A patch of exposed β-strands poses a mixed chemical problem: a binder has to cover greasy side chains, satisfy free backbone groups and accommodate the charges scattered around them. That was the task for a nanobody at this site on the export-related chaperone CsaA. All structures and binding effects described here were computed, and only experiments could confirm them.

Target sequence: MATIDDFKKLDIRVGKIIVVEDFPEARKPAFKITIDFGEEIGLKKSSAQVIKYYKKGDLMGRLVLGVVNFPPRQIGPFISETLTLGVPDLEGDCILIKPDGENAVIGGKLF

Starting nanobody: EVQLVESGGGLVQAGGSLRLSCVASGIKFFTSANAWYRQPPGNERDWVATIKNGNTFDADSVKGRFTVSRDNAKNTLYLQMNSLEPEDTATYYCWDDRDNIWGQGTLVTVSS

The predicted pose of the binder on its target:
Amino acid sequence: MATIDDFKKLDIRVGKIIVVEDFPEARKPAFKITIDFGEEIGLKKSSAQVIKYYKKGDLMGRLVLGVVNFPPRQIGPFISETLTLGVPDLEGDCILIKPDGENAVIGGKLF
Amino acid sequence: EVQLVESGGGLVQAGGSLRLSCVASGIKFFTSANAWYRQPPGNERDWVATIKNGNTFDADSVKGRFTVSRDNAKNTLYLQMNSLEPEDTATYYCWDDRDNIWGQGTLVTVSS
């Protein structure tokens, strides 16, 4: 059973997508995204399998949540530096998570 | 009202150069991230280059040929395009991250 101390081990932050690129090397359809997590954390790159619901224009400027304290992962030539959070639709495809309110702070920690 | 207006597009021969400008009006514009995207005929918009806090990032397809810059006093974003190729033909769009605002675009046509 998980405890509050387990939850506190994850560093999950609000970020804003500022770059979206095609990711043709990916085994499943995906974008490469660069997320701004604010001055303390900086920019982090991620891959995101979100092509079903999101075109590049829908992603630009979008607030997301990401785990920022995992070790980097090599995905072919790409190094993933953050896990962008999503939830599944009925078919298991990703719907991104964002803050509900307008005043969320870039770099703000999930609690 | 915030508006982004691109200019500087036109017809140029392969190997040539153009400088695009994007002027912001309605608000102080350059406190976070700005970018250029381009849309080739019949295709989606592709990322070209981004500037944030004086740091620049560019797509592999334009690396070494295109340079993004910003003049905060003039509320203007620039794209210097050198060594143009026919594949660079597209409508070029300016973007500001604050309100996810796009300009109307400026057409660049590179003839062979």

Numbering runs sequentially along each chain rather than by an antibody scheme, and residues belong to the nanobody unless marked as the target's. In the starting model, A33, Y37, W47, T50, W95 and W102 together covered target I18, V19 and M60, while D46 and K52 formed salt bridges with target K56 and D36, respectively. Each variant was built on, and compared with, the best design so far, called the parent sequence.

## Variant 1: D97->G

D97 in CDR3 hydrogen-bonded to target K16 through its backbone. Replacing it with glycine was predicted to be helpful, and the mutation was kept. The backbone bond survived, so the carboxylate had apparently been dispensable, and may have been costly to hold near the hydrophobic patch.

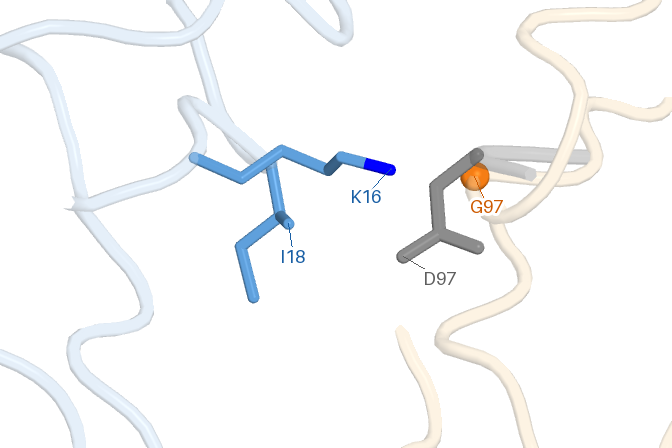
D97->G beside target K16 and I18, with the old side chain in gray, the new residue in orange and target residues in blue. In every panel, a dashed line is a polar contact in that particular model; the text follows the consensus of the predictions, so the two can differ.

## Variant 2: R98->K

Next door, R98 only grazed target K16. Lysine here was predicted to be harmless but no improvement, so the parent sequence stayed. K98 made a backbone hydrogen bond to target K16, which evidently added little.

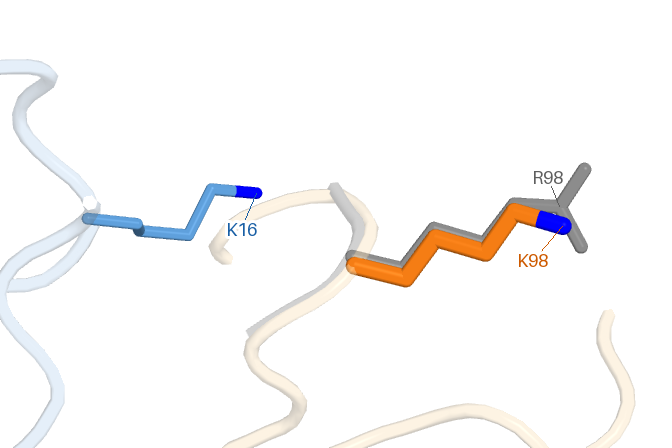
R98->K shown with target K16.

## Variant 3: F57->L and R98->K

F57 in CDR2, which rested against target L43, became leucine, while the lightly engaged R98 again became lysine. The pair was predicted to be helpful and entered the parent sequence. L57 just brushed target V19 and L43, as K98 did target K16. Since R98->K alone had changed little, the leucine probably mattered more, although its lighter contacts did not explain the gain.

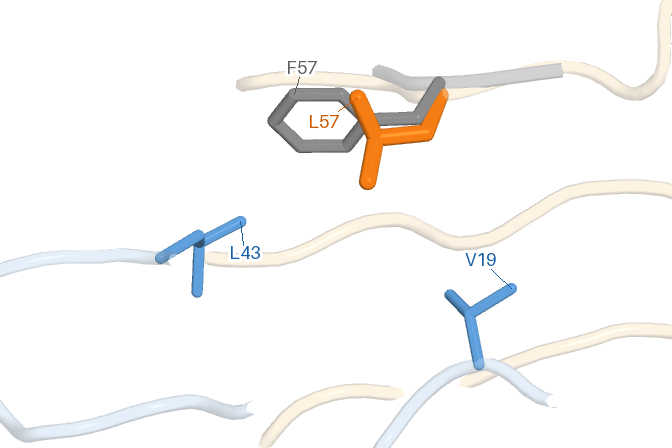
F57->L near target V19 and L43.

## Variant 4: A33->L and G97->E

A33 in CDR1 sat against target I18, and G97 held the backbone bond to target K16. Enlarging them to leucine and glutamate was predicted to be very harmful, and neither was kept. L33 still met target I18. E97 retained the bond but pressed against target K16, I18 and D36, and N100 lost its hydrogen bond to the backbone of target M60. Crowding and repulsion from target D36 were both plausible causes.

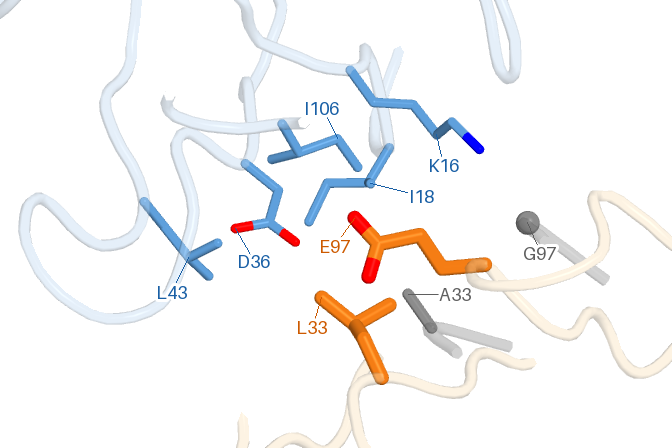
G97->E and A33->L among target K16, I18, D36 and L43.

## Variant 5: T31->G, G97->S and D99->E

Neither T31 in CDR1 nor D99 in CDR3 had a lasting target contact, whereas G97 bonded to target K16. Together, the three mutations were predicted to be helpful and were carried forward. S97 made the same backbone bond, and G31 and E99 stayed off the target. An effect on loop shape was possible, but no single mutation could be credited.

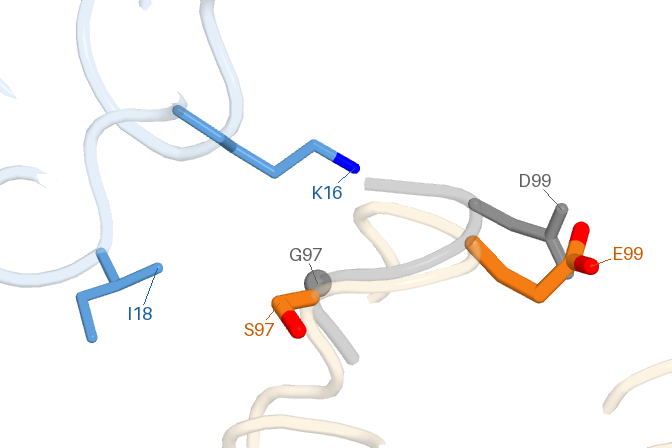
G97->S and D99->E with target K16 and I18.

## Variant 6: D58->Y

D58 in CDR2 lay outside the interface. The switch to tyrosine was predicted to be harmless, with no real benefit, and was not adopted. The ring found no stable partner on the target either, which probably explained the indifference.

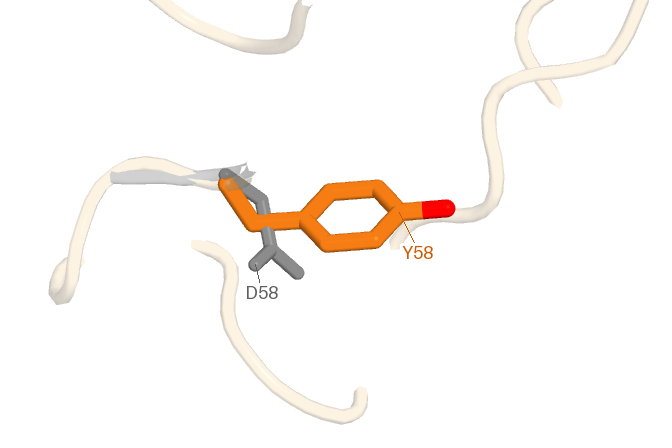
D58->Y, with no target residue near enough to draw.

## Variant 7: S97->P

Proline replaced S97, whose backbone bonded to target K16. This was predicted to be harmful, so serine stayed. P97 preserved that bond, but T50 came away from target V19 and R45 lost its backbone hydrogen bond to target K56. The rigid ring may have reshaped CDR3 enough to shift how the whole nanobody sat.

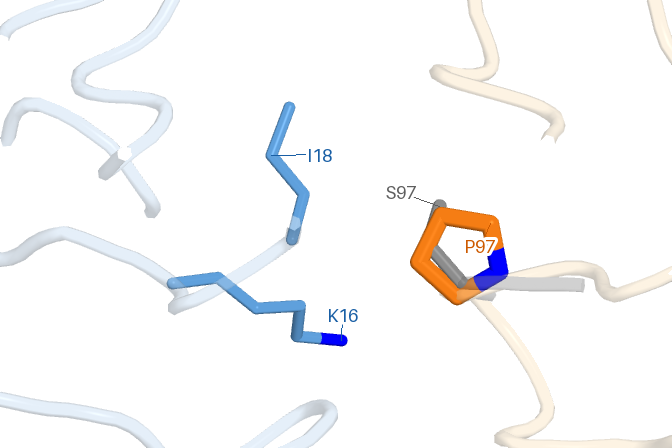
S97->P next to target K16 and I18.

## Variant 8: T50->S and K98->L

T50 in CDR2 leaned on target V19, and K98 skimmed target K16. Serine and leucine at these positions were predicted to be harmful and were dropped. S50 only glanced off target I18 and V19, L98 remained marginal, and the R45 bond to target K56 disappeared. Losing threonine's methyl group likely loosened the packing, though the leucine could also have contributed.

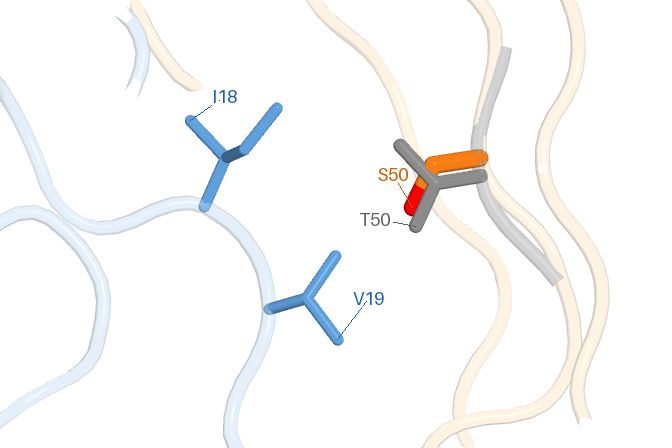
T50->S beside target I18 and V19.

## Variant 9: A33->F, L57->Y and S97->R

Three residues grew at once: A33 on target I18, L57 at the fringe of target V19, T34 and L43, and S97 at target K16. The combination was predicted to be severely harmful and was discarded. The nanobody could no longer be placed reliably on CsaA. Excess bulk was a reasonable guess, but there were no trustworthy contacts to check it against.

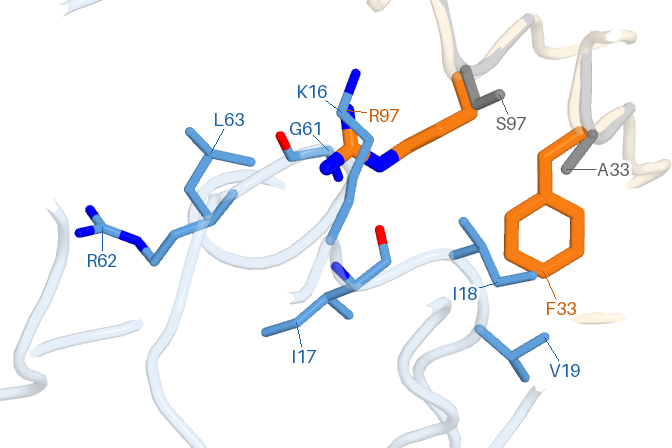
S97->R and A33->F laid onto the parent's pose, with target residues including K16, I18, V19 and G61.

## Variant 10: N100->G

N100 in CDR3 hydrogen-bonded to the backbone of target M60 and lay against target G61. Removing its side chain was predicted to be harmless, an even trade that left the parent sequence unchanged. G100 had no persistent target contact, suggesting that the asparagine's interactions were worth little or that added flexibility offset their loss.

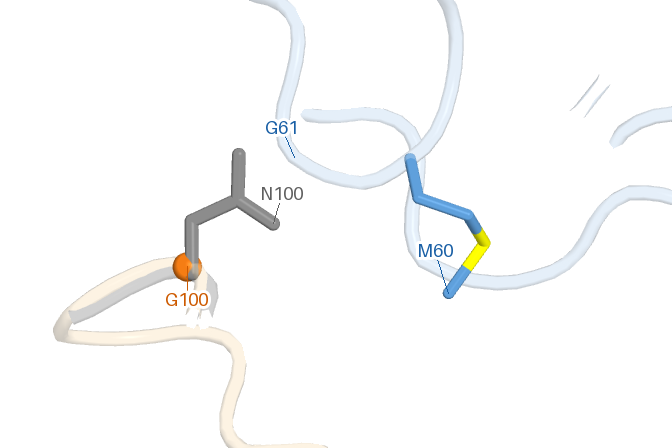
N100->G by target M60 and G61.

## Variant 11: T50->W, W95->M and K98->Q

T50 covered target V19, W95 in CDR3 spanned target I18, M60 and G61, and K98 hardly reached target K16. Mutating all three was predicted to be very harmful, and none was retained. No dependable binding geometry emerged. Tryptophan may have been too large at position 50, and methionine a poor substitute for the broad ring at 95, but the effects could not be separated.

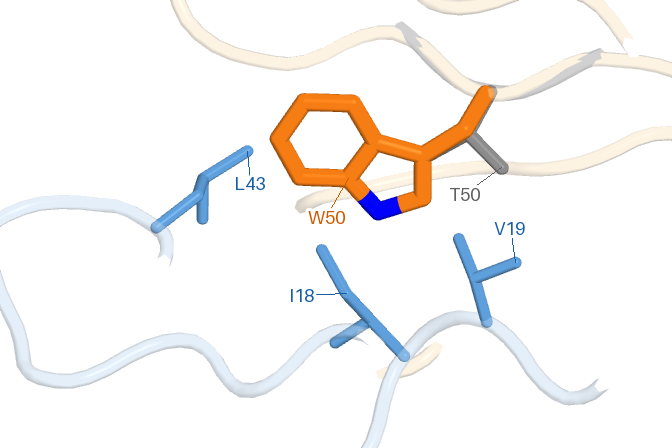
T50->W superimposed on the parent's pose, with target I18, V19 and L43.

## Variant 12: S97->G and N100->H

S97, bonded to target K16, went back to glycine, while histidine replaced N100 at target M60 and G61. The two together were predicted to be strongly harmful, and the parent sequence stood. Both hydrogen bonds persisted and H100 lay against target M60, so the contacts offered no clear explanation. Glycine had served at 97 earlier, which cast some suspicion on histidine or on the pairing.

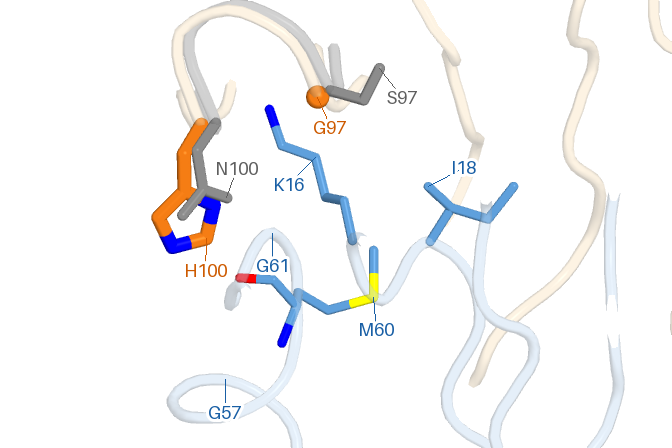
N100->H and S97->G with target K16, I18, M60 and G61.

## Variant 13: S97->R

Here the only mutation was arginine for S97, the backbone partner of target K16. It was predicted to be highly harmful and was rejected. The model gave no reliable arrangement of the complex, perhaps because a long cation fitted poorly beside the target's lysine. This mutation alone could therefore have accounted for variant 9.

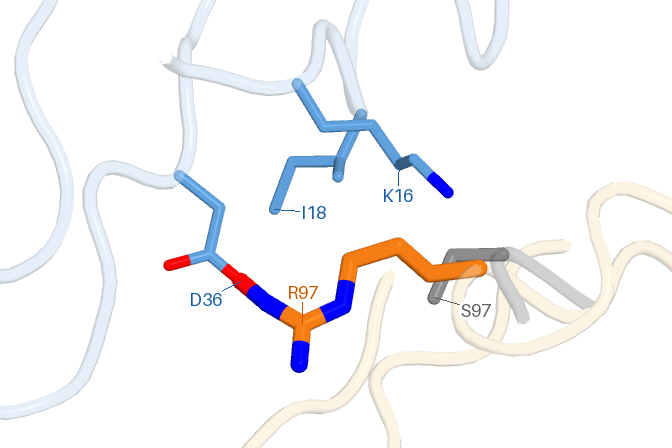
S97->R near target K16, I18 and D36.

## Variant 14: S97->D and N100->Q

Aspartate returned in place of S97 at target K16, and N100, at target M60 and G61, was lengthened to glutamine. Predicted to be very harmful, the pair was set aside. D97 traded the backbone bond for a salt bridge with target K16, Q100 bonded to the backbone of target G61, and A33 lost contact with target I18. The new polar pairings may have come at the expense of hydrophobic fit.

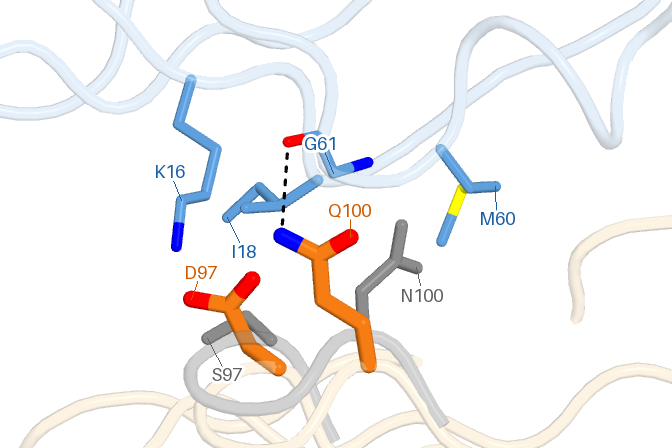
N100->Q and S97->D alongside target K16, I18, M60 and G61.

## Variant 15: L57->V and N100->G

L57, in light contact with target V19, T34 and L43, was shortened to valine, and N100 gave up the side chain that met target M60 and G61. This variant was predicted to be severely harmful and went no further. Neither new residue held a target contact. Because N100->G alone had been neutral, the result implicated valine, by itself or in combination. Leucine's extra reach may have mattered more than its faint contacts suggested.

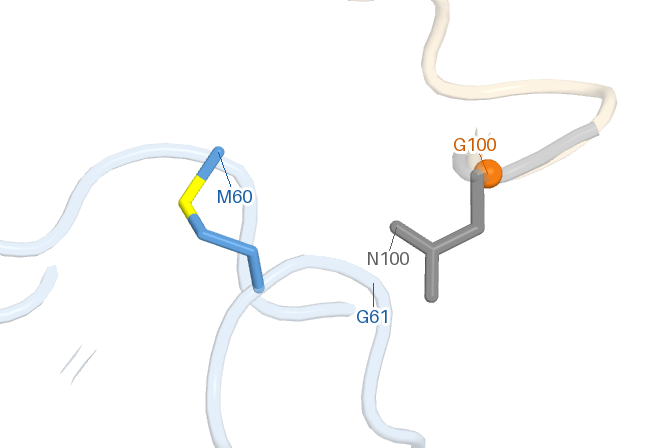
N100->G shown with target M60 and G61.

## Variant 16: N53->G and T56->I

Neither of these CDR2 residues consistently touched CsaA in the parent sequence, although N53 had bonded to target E39 in the starting model. Glycine and isoleucine were predicted to be helpful, and both were kept. They made no steady contacts themselves, but N55 settled against target L43, and K52 stopped packing against target D36 while keeping its salt bridge. The benefit probably came from a rearranged loop.

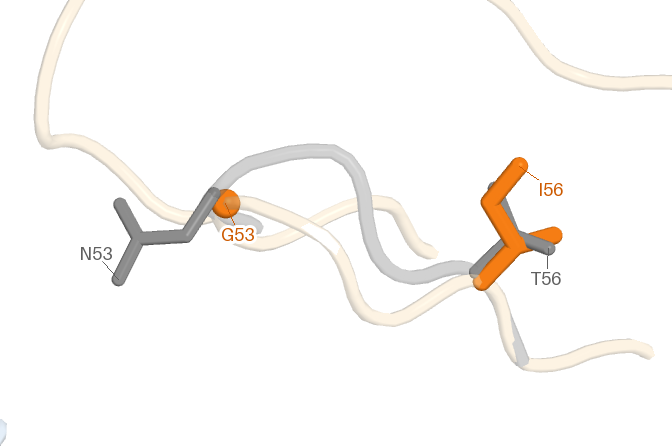
N53->G and T56->I, with no target residue within drawing distance.

## Variant 17: A33->F, K52->R and S97->N

A33 touched target I18, K52 paired with target D36, and S97 bonded to target K16. Changing the three was predicted to be very harmful, so the parent sequence was retained. F33 spread over target I18, D36 and L43, R52 switched its salt bridge to target E39, and N97 added contacts with target K16. Meanwhile, T50 left target V19 and N55 left target L43, suggesting that the larger side chains had displaced CDR2.

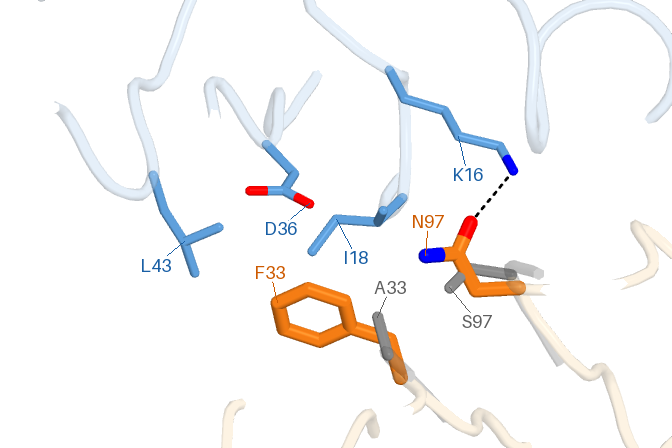
S97->N and A33->F beside target K16, I18, D36 and L43.

## The resulting design

Variant 16 was the best overall, predicted to be far better than the start, with a confidently modelled interface. It carried T31->G, N53->G, T56->I, F57->L, D97->S, R98->K and D99->E.

Final sequence: EVQLVESGGGLVQAGGSLRLSCVASGIKFFGSANAWYRQPPGNERDWVATIKGGNILDADSVKGRFTVSRDNAKNTLYLQMNSLEPEDTATYYCWDSKENIWGQGTLVTVSS

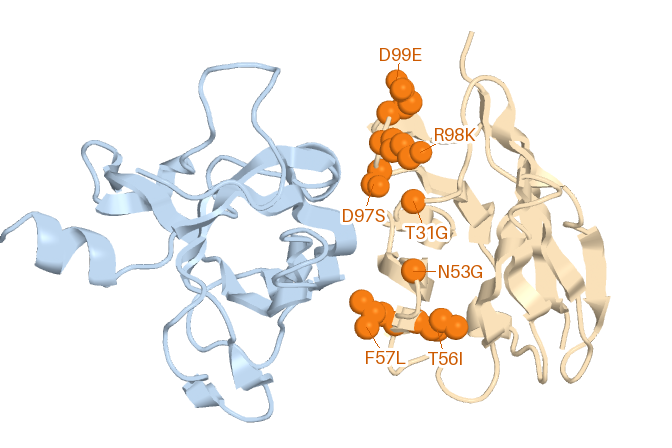
The final complex, with CsaA in pale blue, the nanobody in pale orange and side chains that differ from the start as orange spheres.

The predictions favored a hydrophobic cover over target I18, V19 and M60, made from aromatic Y37, W47, W95 and W102 together with compact A33 and T50. Around it, the best design kept salt bridges from D46 to target K56 and from K52 to target D36, plus hydrogen bonds from Y37 and N100 to the target backbone, the latter dispensable when removed alone.

Position 97 fared best with a small, uncharged residue, serine or glycine, meeting target K16 through its backbone, and position 57 appeared to prefer leucine. The predictions argued against proline or arginine at 97, and against the combinations that enlarged 33 or 100 or replaced T50 or W95. Extra contacts from bigger side chains tended to accompany lost packing elsewhere, whereas the predicted gains came from loop changes that left the hydrophobic center intact.